# Designing a minibinder against branched-chain-amino-acid aminotransferase-like protein 2

The target is branched-chain-amino-acid aminotransferase-like protein 2 from Pentapetalae.

Target sequence: MAETEGDVEVIHMWSSPRSTSTSLMYSFAQRDDTEVLDEPLYAAFLRVTGAERPYREELLSKMESDGNKVIKGIIFGPGKKKYRFCKHMASHRLHGLVDDLMKKGKHFILMRNPFDVLTSYDKVVPPSLTDMGYNSMASIYSELCDRGLTPPVIDTDLLREDPEATLRGLCDDLGIPFQAAMLKWEPGPKPFDGMWAPYWYESTHKSTGFKPPRKYPSAGYTSW

Starting binder: MKSKKLRKAQRLILKMLAVLQKNHGEDEIEKKFIEFIRKLREAMESGDDEDDLEEVYEAFLAEQ

The two are predicted to dock like this:
């Protein structure tokens, strides 16, 4: 019998750390037509860059670290769902990967409001724009625009303040129907979580949906 | 109305950073990006008019 081979429509989310990206992945996972991949290019990024991260050796041993094999066999591999949502860190978009990664699928960017980030930057010197992901997101945005694609850019605070309106708009831009199931999920670890989840996802595992951003105090170094 | 202005600002931020990446070295990019974001934030705070953002973008672009 034929394998399950529907043409899976891939949706790429490009984001940075601390941008609500895990919650948005959990949101898409609630759809009855969608499966999700948690940072499928991570091991490739670790192999090429040599970056030290928690679970590095386990990641390299258990995840495919050849980026072109990931793209061909995993990101665009066969599947049973209509959609495959890929949560990507923008910094994992390595040079020299096969063109299908950017040429195929639907793309959007999930981005923190840089105004609040830059206030912290003025008061506490962060390592670099590269560590914050903005350089990688801009490069991806420019590349997609050069291809005639203008990816939606989703603000993390708006997503948290009004998730239904934000998700409806995103789904419209992607050409997929909104599903109310996207607004809530059960607490706890998920079977699709990357193996780094115990280190990074503790807060998200306690959540059951999007929560409004906390108001900043008027006092203090970062108030404006 | 603020949501529209914020979405425009985000697109302009990504556009400007891509311009800076093409025209400058890594250390200069960060300094110029921070300068652009500060100017753009002032325009965000000045009212609901999206044209203020475009004016800041075009003025900054002309110097790159």
């Amino acid at each position: 019998m034929a394998e399950t081979e529907g043409d899976v429509e891939v949706i790429h989310m490009w984001s940075s750390p601390r941008s609500t990206s895990t919650s948005l992945m959990y949101s898409f996972a609630q759809r009855d037509d969608t499966e999700v991949l948690d940072e499928p290019l991570y091991a490739a990024f670790l192999r090429v860059t040599g970056a030290e991260r928690p679970y590095r050796e386990e990641l390299l041993s258990k995840m495919e670290s050849d980026g072109n094999k990931v793209i061909k066999g995993i990101i665009f591999g066969p599947g049973k769902k209509k959609y495959r949502f890929c949560k990507h860190m923008a910094s994992h978009r390595l040079h020299g990967l096969v063109d299908d990664l950017m040429k195929k699928g639907k793309h959007f960017i999930l981005m923190r409001n840089p105004f609040d980030v830059l206030t912290s930057y003025d008061k506490v010197v962060p390592p670099s724009l590269t560590d914050m992901g903005y350089n990688s997101m801009a490069s991806i945005y420019s590349e997609l625009c050069d291809r005639g694609l203008t990816p939606p850019v989703i603000d993390t605070d708006l997503l948290r303040e009004d998730p239904e309106a934000t998700l409806r708009g995103l789904c419209d831009d992607l050409g997929i129907p909104f599903q109310a199931a996207m607004l809530k999920w059960e607490p706890g670890p998920k079977p699709f979580d990357g193996m780094w989840a115990p280190y990074w996802y503790e807060s998200t595992h306690k959540s059951t949906g999007f929560k409004p951003p906390r108001k900043y105090p008027s006092a203090g170094y970062t108030s404006w | 109305m603020k949501s529209k202005k914020l979405r425009k600002a985000q697109r302009l931020i990504l556009k400007m950073l891509a311009v800076l990446q093409k025209n400058h070295g890594e250390d200069e990019i960060e300094k110029k990006f921070i300068e652009f974001i500060r100017k753009l934030r002032e325009a965000m705070e000045s009212g609901d008019d999206e044209d203020d953002l475009e004016e800041v973008y075009e003025a900054f672009l002309a110097e790159q």

Nothing here was measured: all structures and outcomes are computed predictions.

## Round 1

The prediction for valine in place of the binder's Leu14, alanine for Gln21, arginine for Lys22 and lysine for Arg38 is a large loss of binding, with no reliable pose. In the template, our best design so far, Leu14 on the first helix lies against the target's Met111, Met137, Ala138, Tyr141 and Val153, while Gln21 hydrogen-bonds to the target's Asn135. Valine probably underfills that hydrophobic patch, and alanine cannot make those bonds.

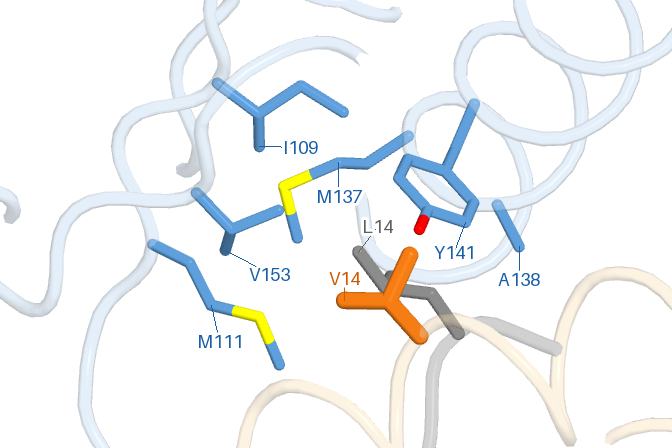
Valine in place of Leu14 near the target's Met111, Met137 and Tyr141, with the old side chain gray, the new one orange and target residues blue. Throughout, dashed lines are the polar contacts of just the one model drawn; the discussion ignores those that don't recur across predictions.

## Round 2

With serine in place of Leu14, aspartate for Glu30, glutamine for Phe33 and phenylalanine for Leu40, the model gives severely impaired binding and no dependable placement. Two greasy contacts turn polar: Leu14, and Phe33 on the second helix, which rests on the target's Leu129. Either could be costly, as could extra bulk at binder position 40, against the target's Phe115.

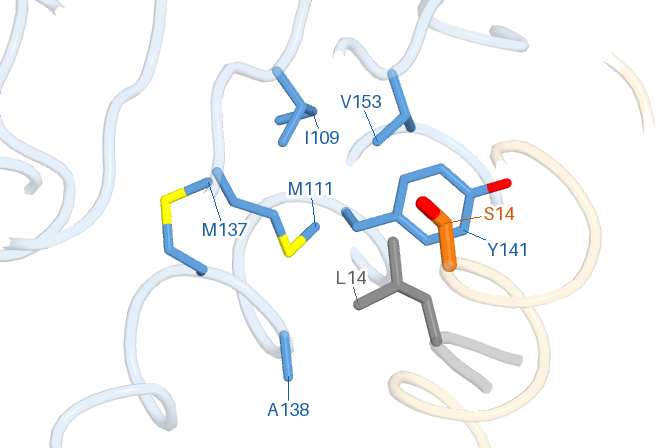
Serine in place of Leu14, with the target's Met111, Ala138 and Val153.

## Round 3

A variant with glutamate in place of Leu6 and valine for Ala9 is predicted to bind about as well as the template, which stays. Glu6 keeps leucine's contact with the target's Leu158 but brings a like charge near the target's Asp155, whose hydrogen bond to the binder's Gln10 disappears. Val9 only grazes the target's Phe115. Both positions seem to have some latitude.

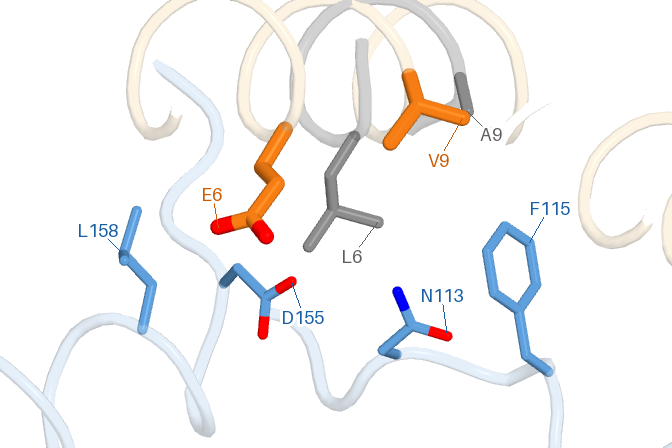
Glutamate in place of Leu6 and valine for Ala9, with the target's Phe115, Asp155 and Leu158.

## Round 4

Glycine in place of Ser3, lysine for Leu6, serine for Glu30 and leucine for Ile37 are predicted to destabilize the complex. Lys6 leaves the target's Asp155 and hydrogen-bonds to the backbone of its Trp224, while Leu37 keeps isoleucine's partners. The binder's Leu40 slips off the target's Phe115, which may matter, and glycine may loosen the first helix.

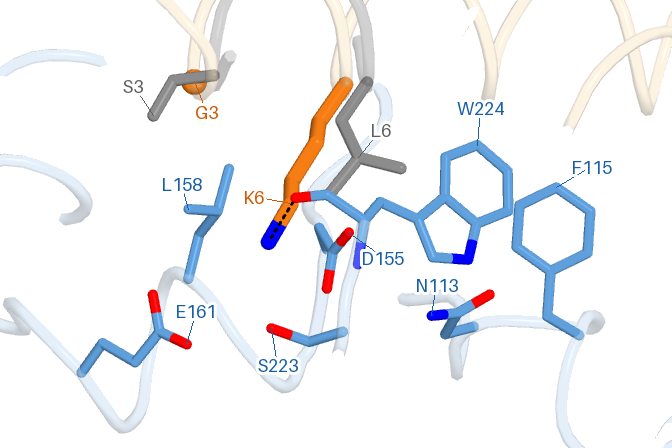
Lysine in place of Leu6 and glycine for Ser3, with the target's Asp155, Leu158 and Trp224.

## Round 5

With serine in place of Ala9, asparagine for Leu14, alanine for Glu30 and valine for Arg38, the modelled interaction is strongly disfavoured, and no convincing pose emerges. Of the four original residues, only Leu14 makes substantial target contact. Three different replacements there have now accompanied a lost pose, suggesting that the patch needs leucine's size and hydrophobicity, though none was tested alone.

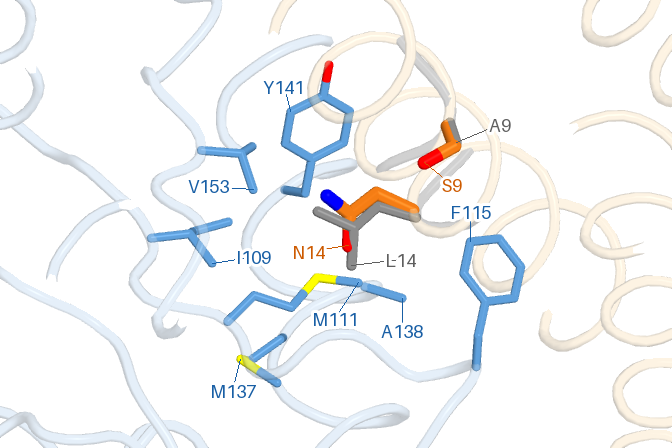
Asparagine in place of Leu14 and serine for Ala9, laid onto the template's pose beside the target's Met111, Phe115 and Tyr141.

## Round 6

Following substitution of leucine for Ala18, threonine for Gln21, methionine for Glu30 and threonine for Arg38, predicted binding is sharply reduced. Met30 gains packing on the target's Ser128 and Leu129, but Thr21 loses glutamine's hydrogen bonds to the target's Asn135, and the binder's Met44 leaves the target's Phe115. Leu18, for all its bulk, adds no firm contact.

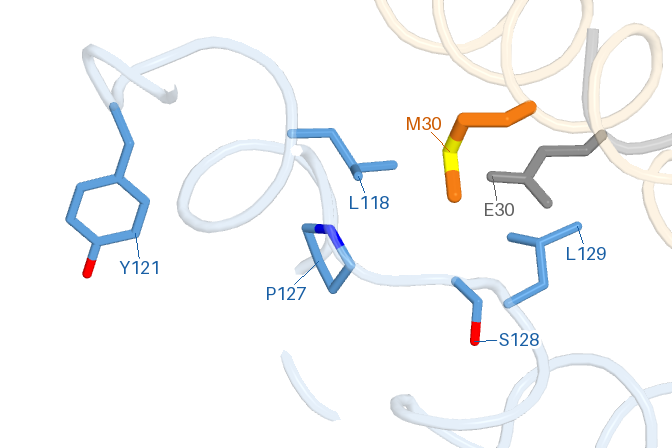
Methionine in place of Glu30, with the target's Pro127, Ser128 and Leu129.

## Round 7

The computed call for proline in place of Ile34 and methionine for Leu40 is essentially no change, so the template stays. Pro34 meets the target's Tyr121, where isoleucine merely brushed its Leu118. Met40 takes over leucine's contact with the target's Phe115, which apparently accepts either aliphatic side chain.

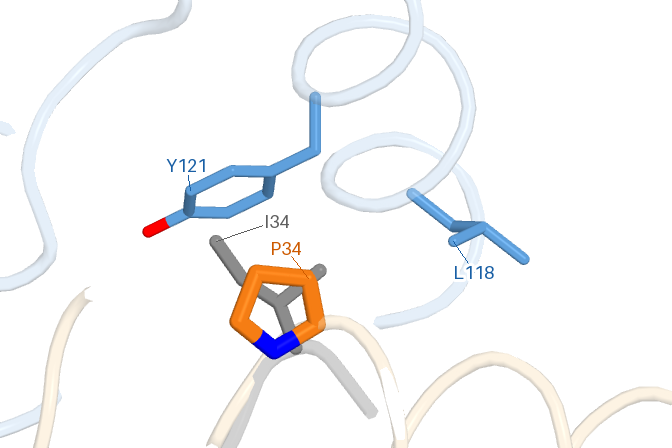
Proline in place of Ile34, with the target's Leu118 and Tyr121.

## Round 8

For isoleucine in place of Ala18 and leucine for Arg38, the model returns much poorer binding. Ile18 presses on the target's helix at Ala138 and Ser142, which alanine only skims, so it may crowd a close approach between helices. Leu38 exchanges a marginal contact with the target's Asp122 for one with its Leu118. The contacts do not settle which substitution is responsible.

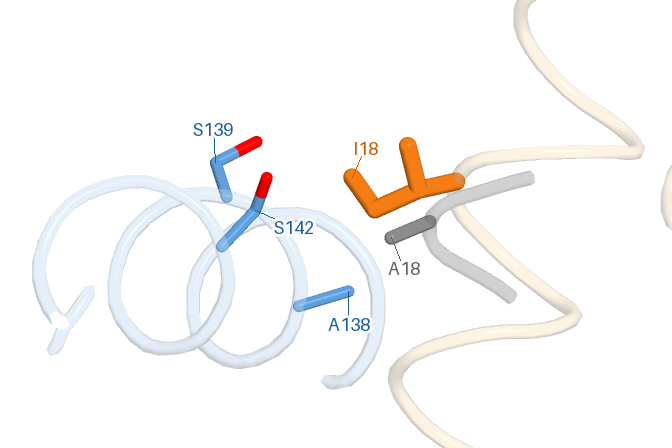
Isoleucine in place of Ala18, with the target's Ala138, Ser139 and Ser142.

## Round 9

With arginine in place of Gln10 and methionine for Ile13, the variant is expected to be a far weaker binder. Arg10 trades glutamine's hydrogen bond to the target's Asp155 for one to the backbone of its Val153, and the binder's Leu6 loses contact with that aspartate. Met13 keeps the target's Pro114 and Phe115. A charged group may sit poorly beside the target's Met111, but these modest changes hardly explain so large a drop.

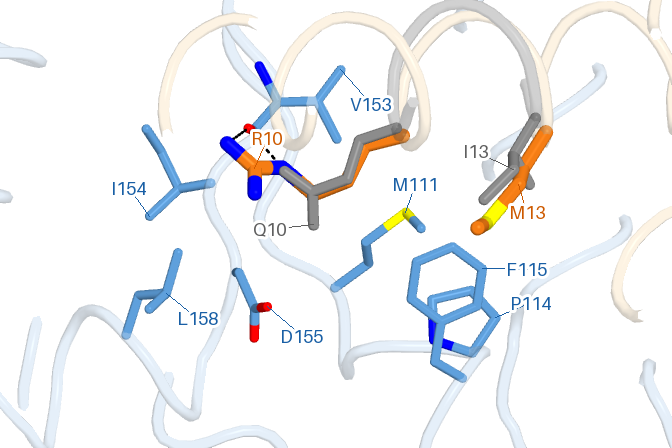
Arginine in place of Gln10 and methionine for Ile13, with the target's Met111, Phe115, Val153 and Asp155.

## Round 10

Isoleucine in place of Ser3, phenylalanine for Ile34, glutamine for Arg38 and lysine for Leu40 greatly destabilize the predicted complex. Ile3 and Phe34 both add packing, the latter on the target's Leu118, Leu129 and Met132. However, Lys40 brings a charge to the target's Phe115, and the binder's Arg41 and Met44 both come off that ring. Peripheral gains seem not to repay its uncovering.

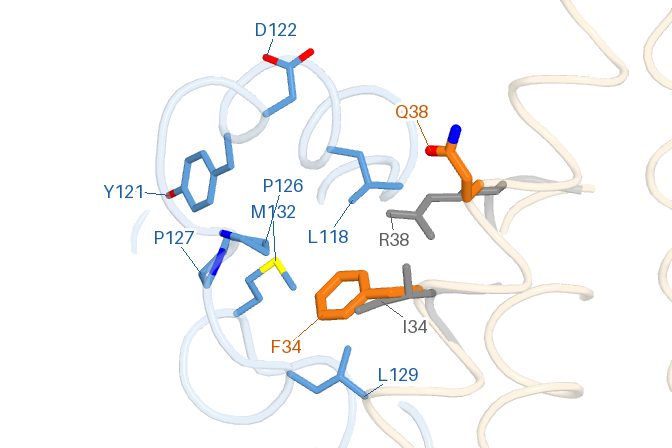
Phenylalanine in place of Ile34 and glutamine for Arg38, with the target's Leu118, Asp122, Leu129 and Met132.

## Round 11

With leucine in place of Gln10 and leucine for Lys39, the predicted interaction is favoured, and this variant becomes the template. Leu10 gives up the hydrogen bond to the target's Asp155 but still packs there and on its Met111 and Val153, now adding its Asn113. The binder's Arg41 also gains a salt bridge to the target's Asp116. Since Leu39 makes no lasting target contact, the likelier cause is Leu10 extending the hydrophobic face beside Leu14, although helix stabilization by Leu39 remains possible.

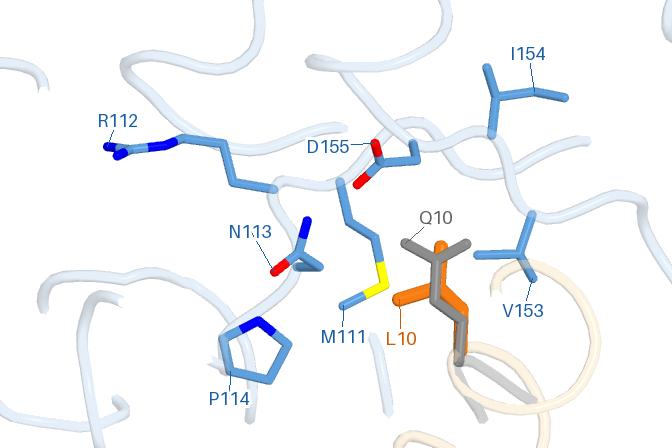
Leucine in place of Gln10, with the target's Met111, Asn113, Val153 and Asp155.

## Round 12

After substituting valine for Leu17 and tryptophan for each of Ala18, Ile37 and Met44, modelled binding falls steeply. Trp18 hydrogen-bonds to the target's Ser142, and Trp37 shifts from its Phe115 toward Val124, Pro126 and Pro127. Meanwhile the binder's Ile13 loses the target's Phe115, and Gln21 loses a hydrogen bond to the target's Asn135. The large rings appear to buy new contacts by disturbing established ones.

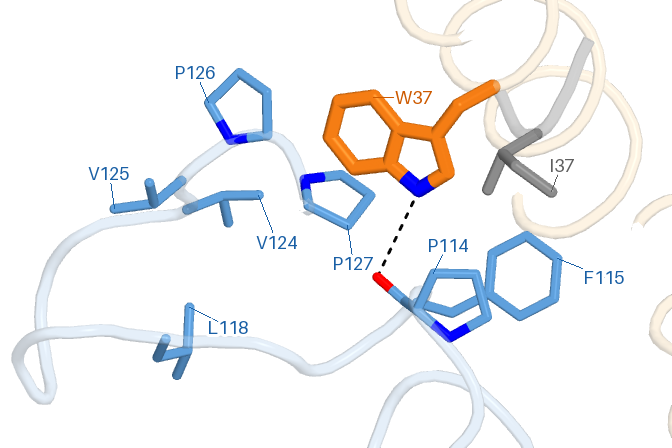
Tryptophan in place of Ile37, with the target's Pro114, Phe115, Val124 and Pro127.

## Round 13

The predicted verdict on alanine in place of Ile13, alanine for Lys15, histidine for Leu40 and lysine for Arg41 is a heavy loss. Ala13 no longer reaches the target's Pro114, and Ala15 scarcely meets its Tyr141. Lys41 loses arginine's packing on the target's Phe115, salt bridge to Asp116 and hydrogen bond to Thr119. His40 stays on the target's Phe115, but the binder's Met44 leaves it. The damage is too widespread to assign.

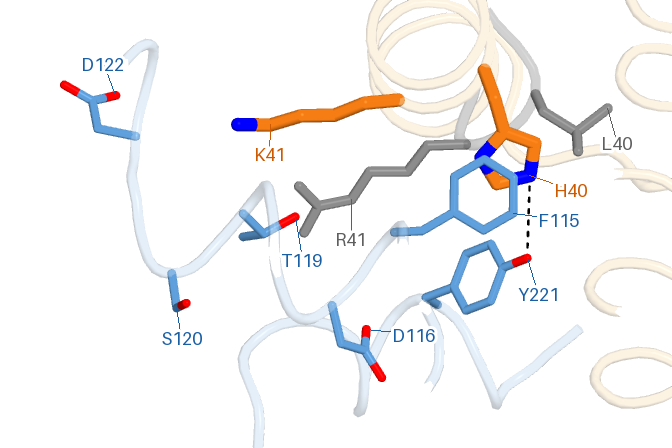
Lysine in place of Arg41 and histidine for Leu40, with the target's Phe115, Asp116 and Thr119.

## Round 14

For proline in place of Ser3, methionine for Leu17, arginine for Gln21 and lysine for Ile34, computed binding is about unaltered, and the template stays. Met17 keeps the target's Tyr134 and Ala138 and adds its Leu129 and Asn135, while Lys34 reaches its Leu118. Arg21 packs on the target's Asn135 without glutamine's hydrogen bonds, so those bonds are either dispensable or offset by the added packing.

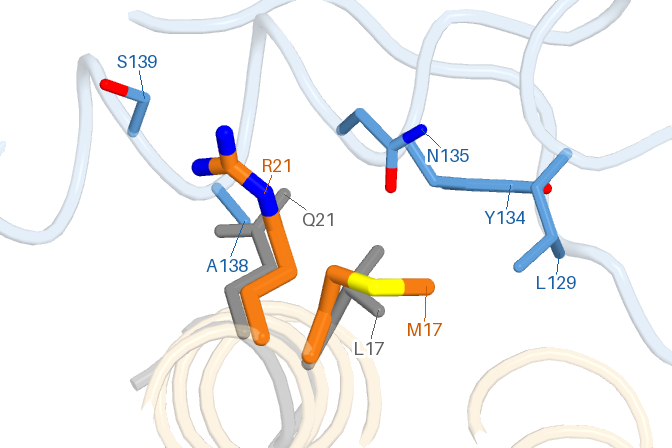
Methionine in place of Leu17 and arginine for Gln21, with the target's Leu129, Tyr134 and Asn135.

## Round 15

Carrying alanine in place of Ser3, glutamate for Arg7, lysine for Arg11 and lysine for Arg41, the variant is predicted to be a stronger binder and becomes the template. Glu7 gives up a salt bridge to the target's Asp173, even placing a like charge nearby, but packs on the target's Val153 and hydrogen-bonds to its backbone. Lys11 keeps the target's Tyr141 and also reaches that valine. Closer seating there may explain the gain, though no substitution is isolated. Lys41 lacks arginine's polar contacts but this time stays on the target's Phe115, so it is unlikely to explain round 13 alone.

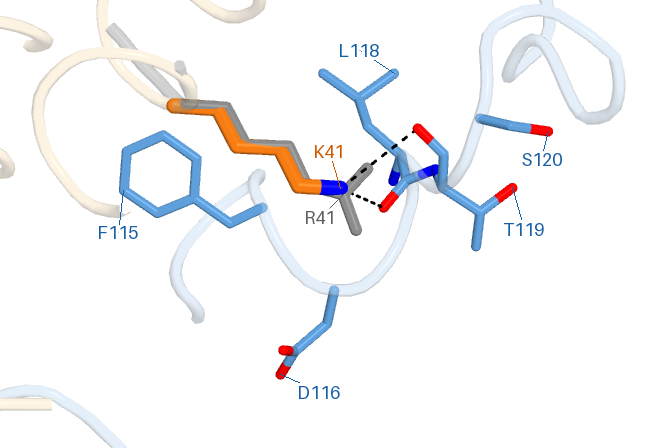
Lysine in place of Arg41, with the target's Phe115, Asp116 and Thr119.

## Round 16

Aspartate in place of Ala9, glutamate for Leu10, phenylalanine for Leu17 and proline for Glu30 are predicted to destabilize the complex severely, leaving no trustworthy pose. In the template, Ala9 lies on the target's Phe115, and Leu10 on its Met111, Val153 and Asp155. Carboxylates would be costly to bury there, and Glu10 could repel that aspartate. The ring and the proline may add strain.

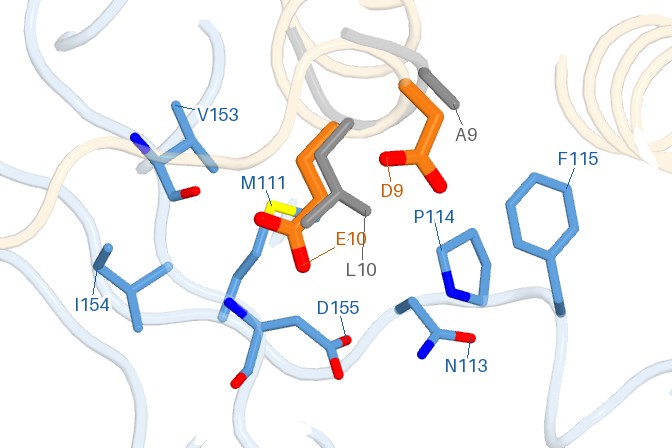
Glutamate in place of Leu10 and aspartate for Ala9, laid onto the template's pose beside the target's Met111, Phe115 and Asp155.

## Round 17

With alanine in place of Glu30 and leucine for Ile34, the modelled interaction is largely unaffected, and the template stays. Ala30, like glutamate, only brushes the target's Leu129, while Leu34 gains contact with its Leu118. Extra packing along this edge again brings no clear predicted benefit.

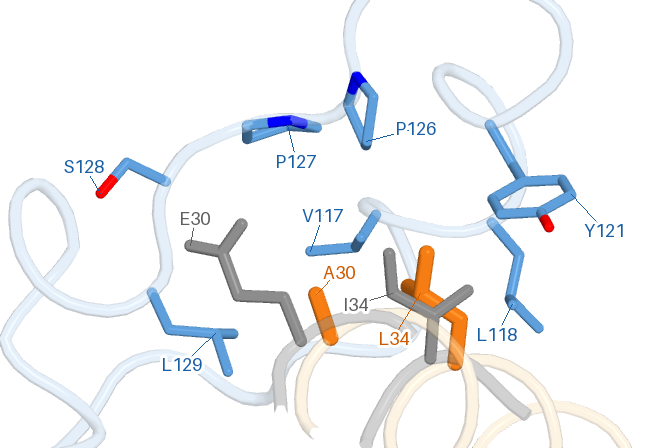
Leucine in place of Ile34 and alanine for Glu30, with the target's Leu118, Pro127 and Leu129.

## What the target wants

The best design comes from round 15. It carries Leu10 and Leu39 from round 11, plus Ala3, Glu7, Lys11 and Lys41, and is predicted to bind far better than the start, with a confidently modelled interface.

Final binder: MKAKKLEKALKLILKMLAVLQKNHGEDEIEKKFIEFIRLLKEAMESGDDEDDLEEVYEAFLAEQ

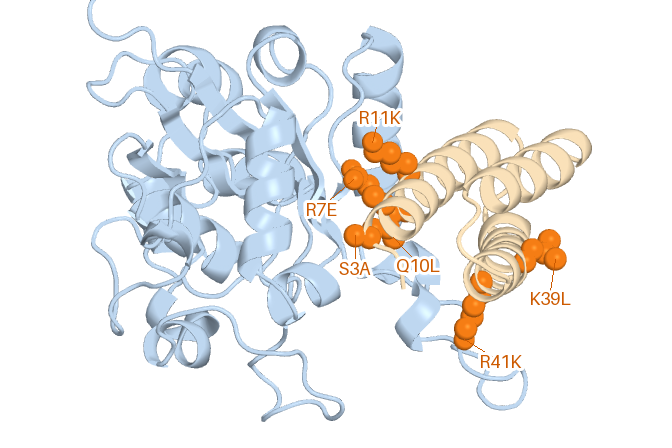
The final complex, with the target pale blue, the binder pale orange and side chains that differ from the start as orange spheres.

The predictions favor a continuous hydrophobic face on the binder's first helix: leucines at 10 and 14 over the target's Met111 and Val153, isoleucine at 13 on its Pro114 and Phe115, and leucine or methionine at 17 on its Tyr134 and Ala138. Alongside, Glu7 bonds to the backbone of the target's Val153, lysines 11 and 15 flank its Tyr141, and a long polar residue at 21 meets its Asn135.

On the second helix, they favor Phe33 on the target's Leu129, and Ile37, leucine or methionine at 40, the stem of Lys41 and Met44 around its Phe115. Binder positions 3, 30 and 34 look comparatively permissive.

Avoid smaller or polar residues at 14, charge at 10, bulk at 18 and anything that uncovers the target's Phe115. Keep Arg38 as a precaution, since every variant replacing it fares much worse despite its scant contact. These preferences are inferred from combined substitutions, but together they favor a snug hydrophobic fit over simply adding contacts.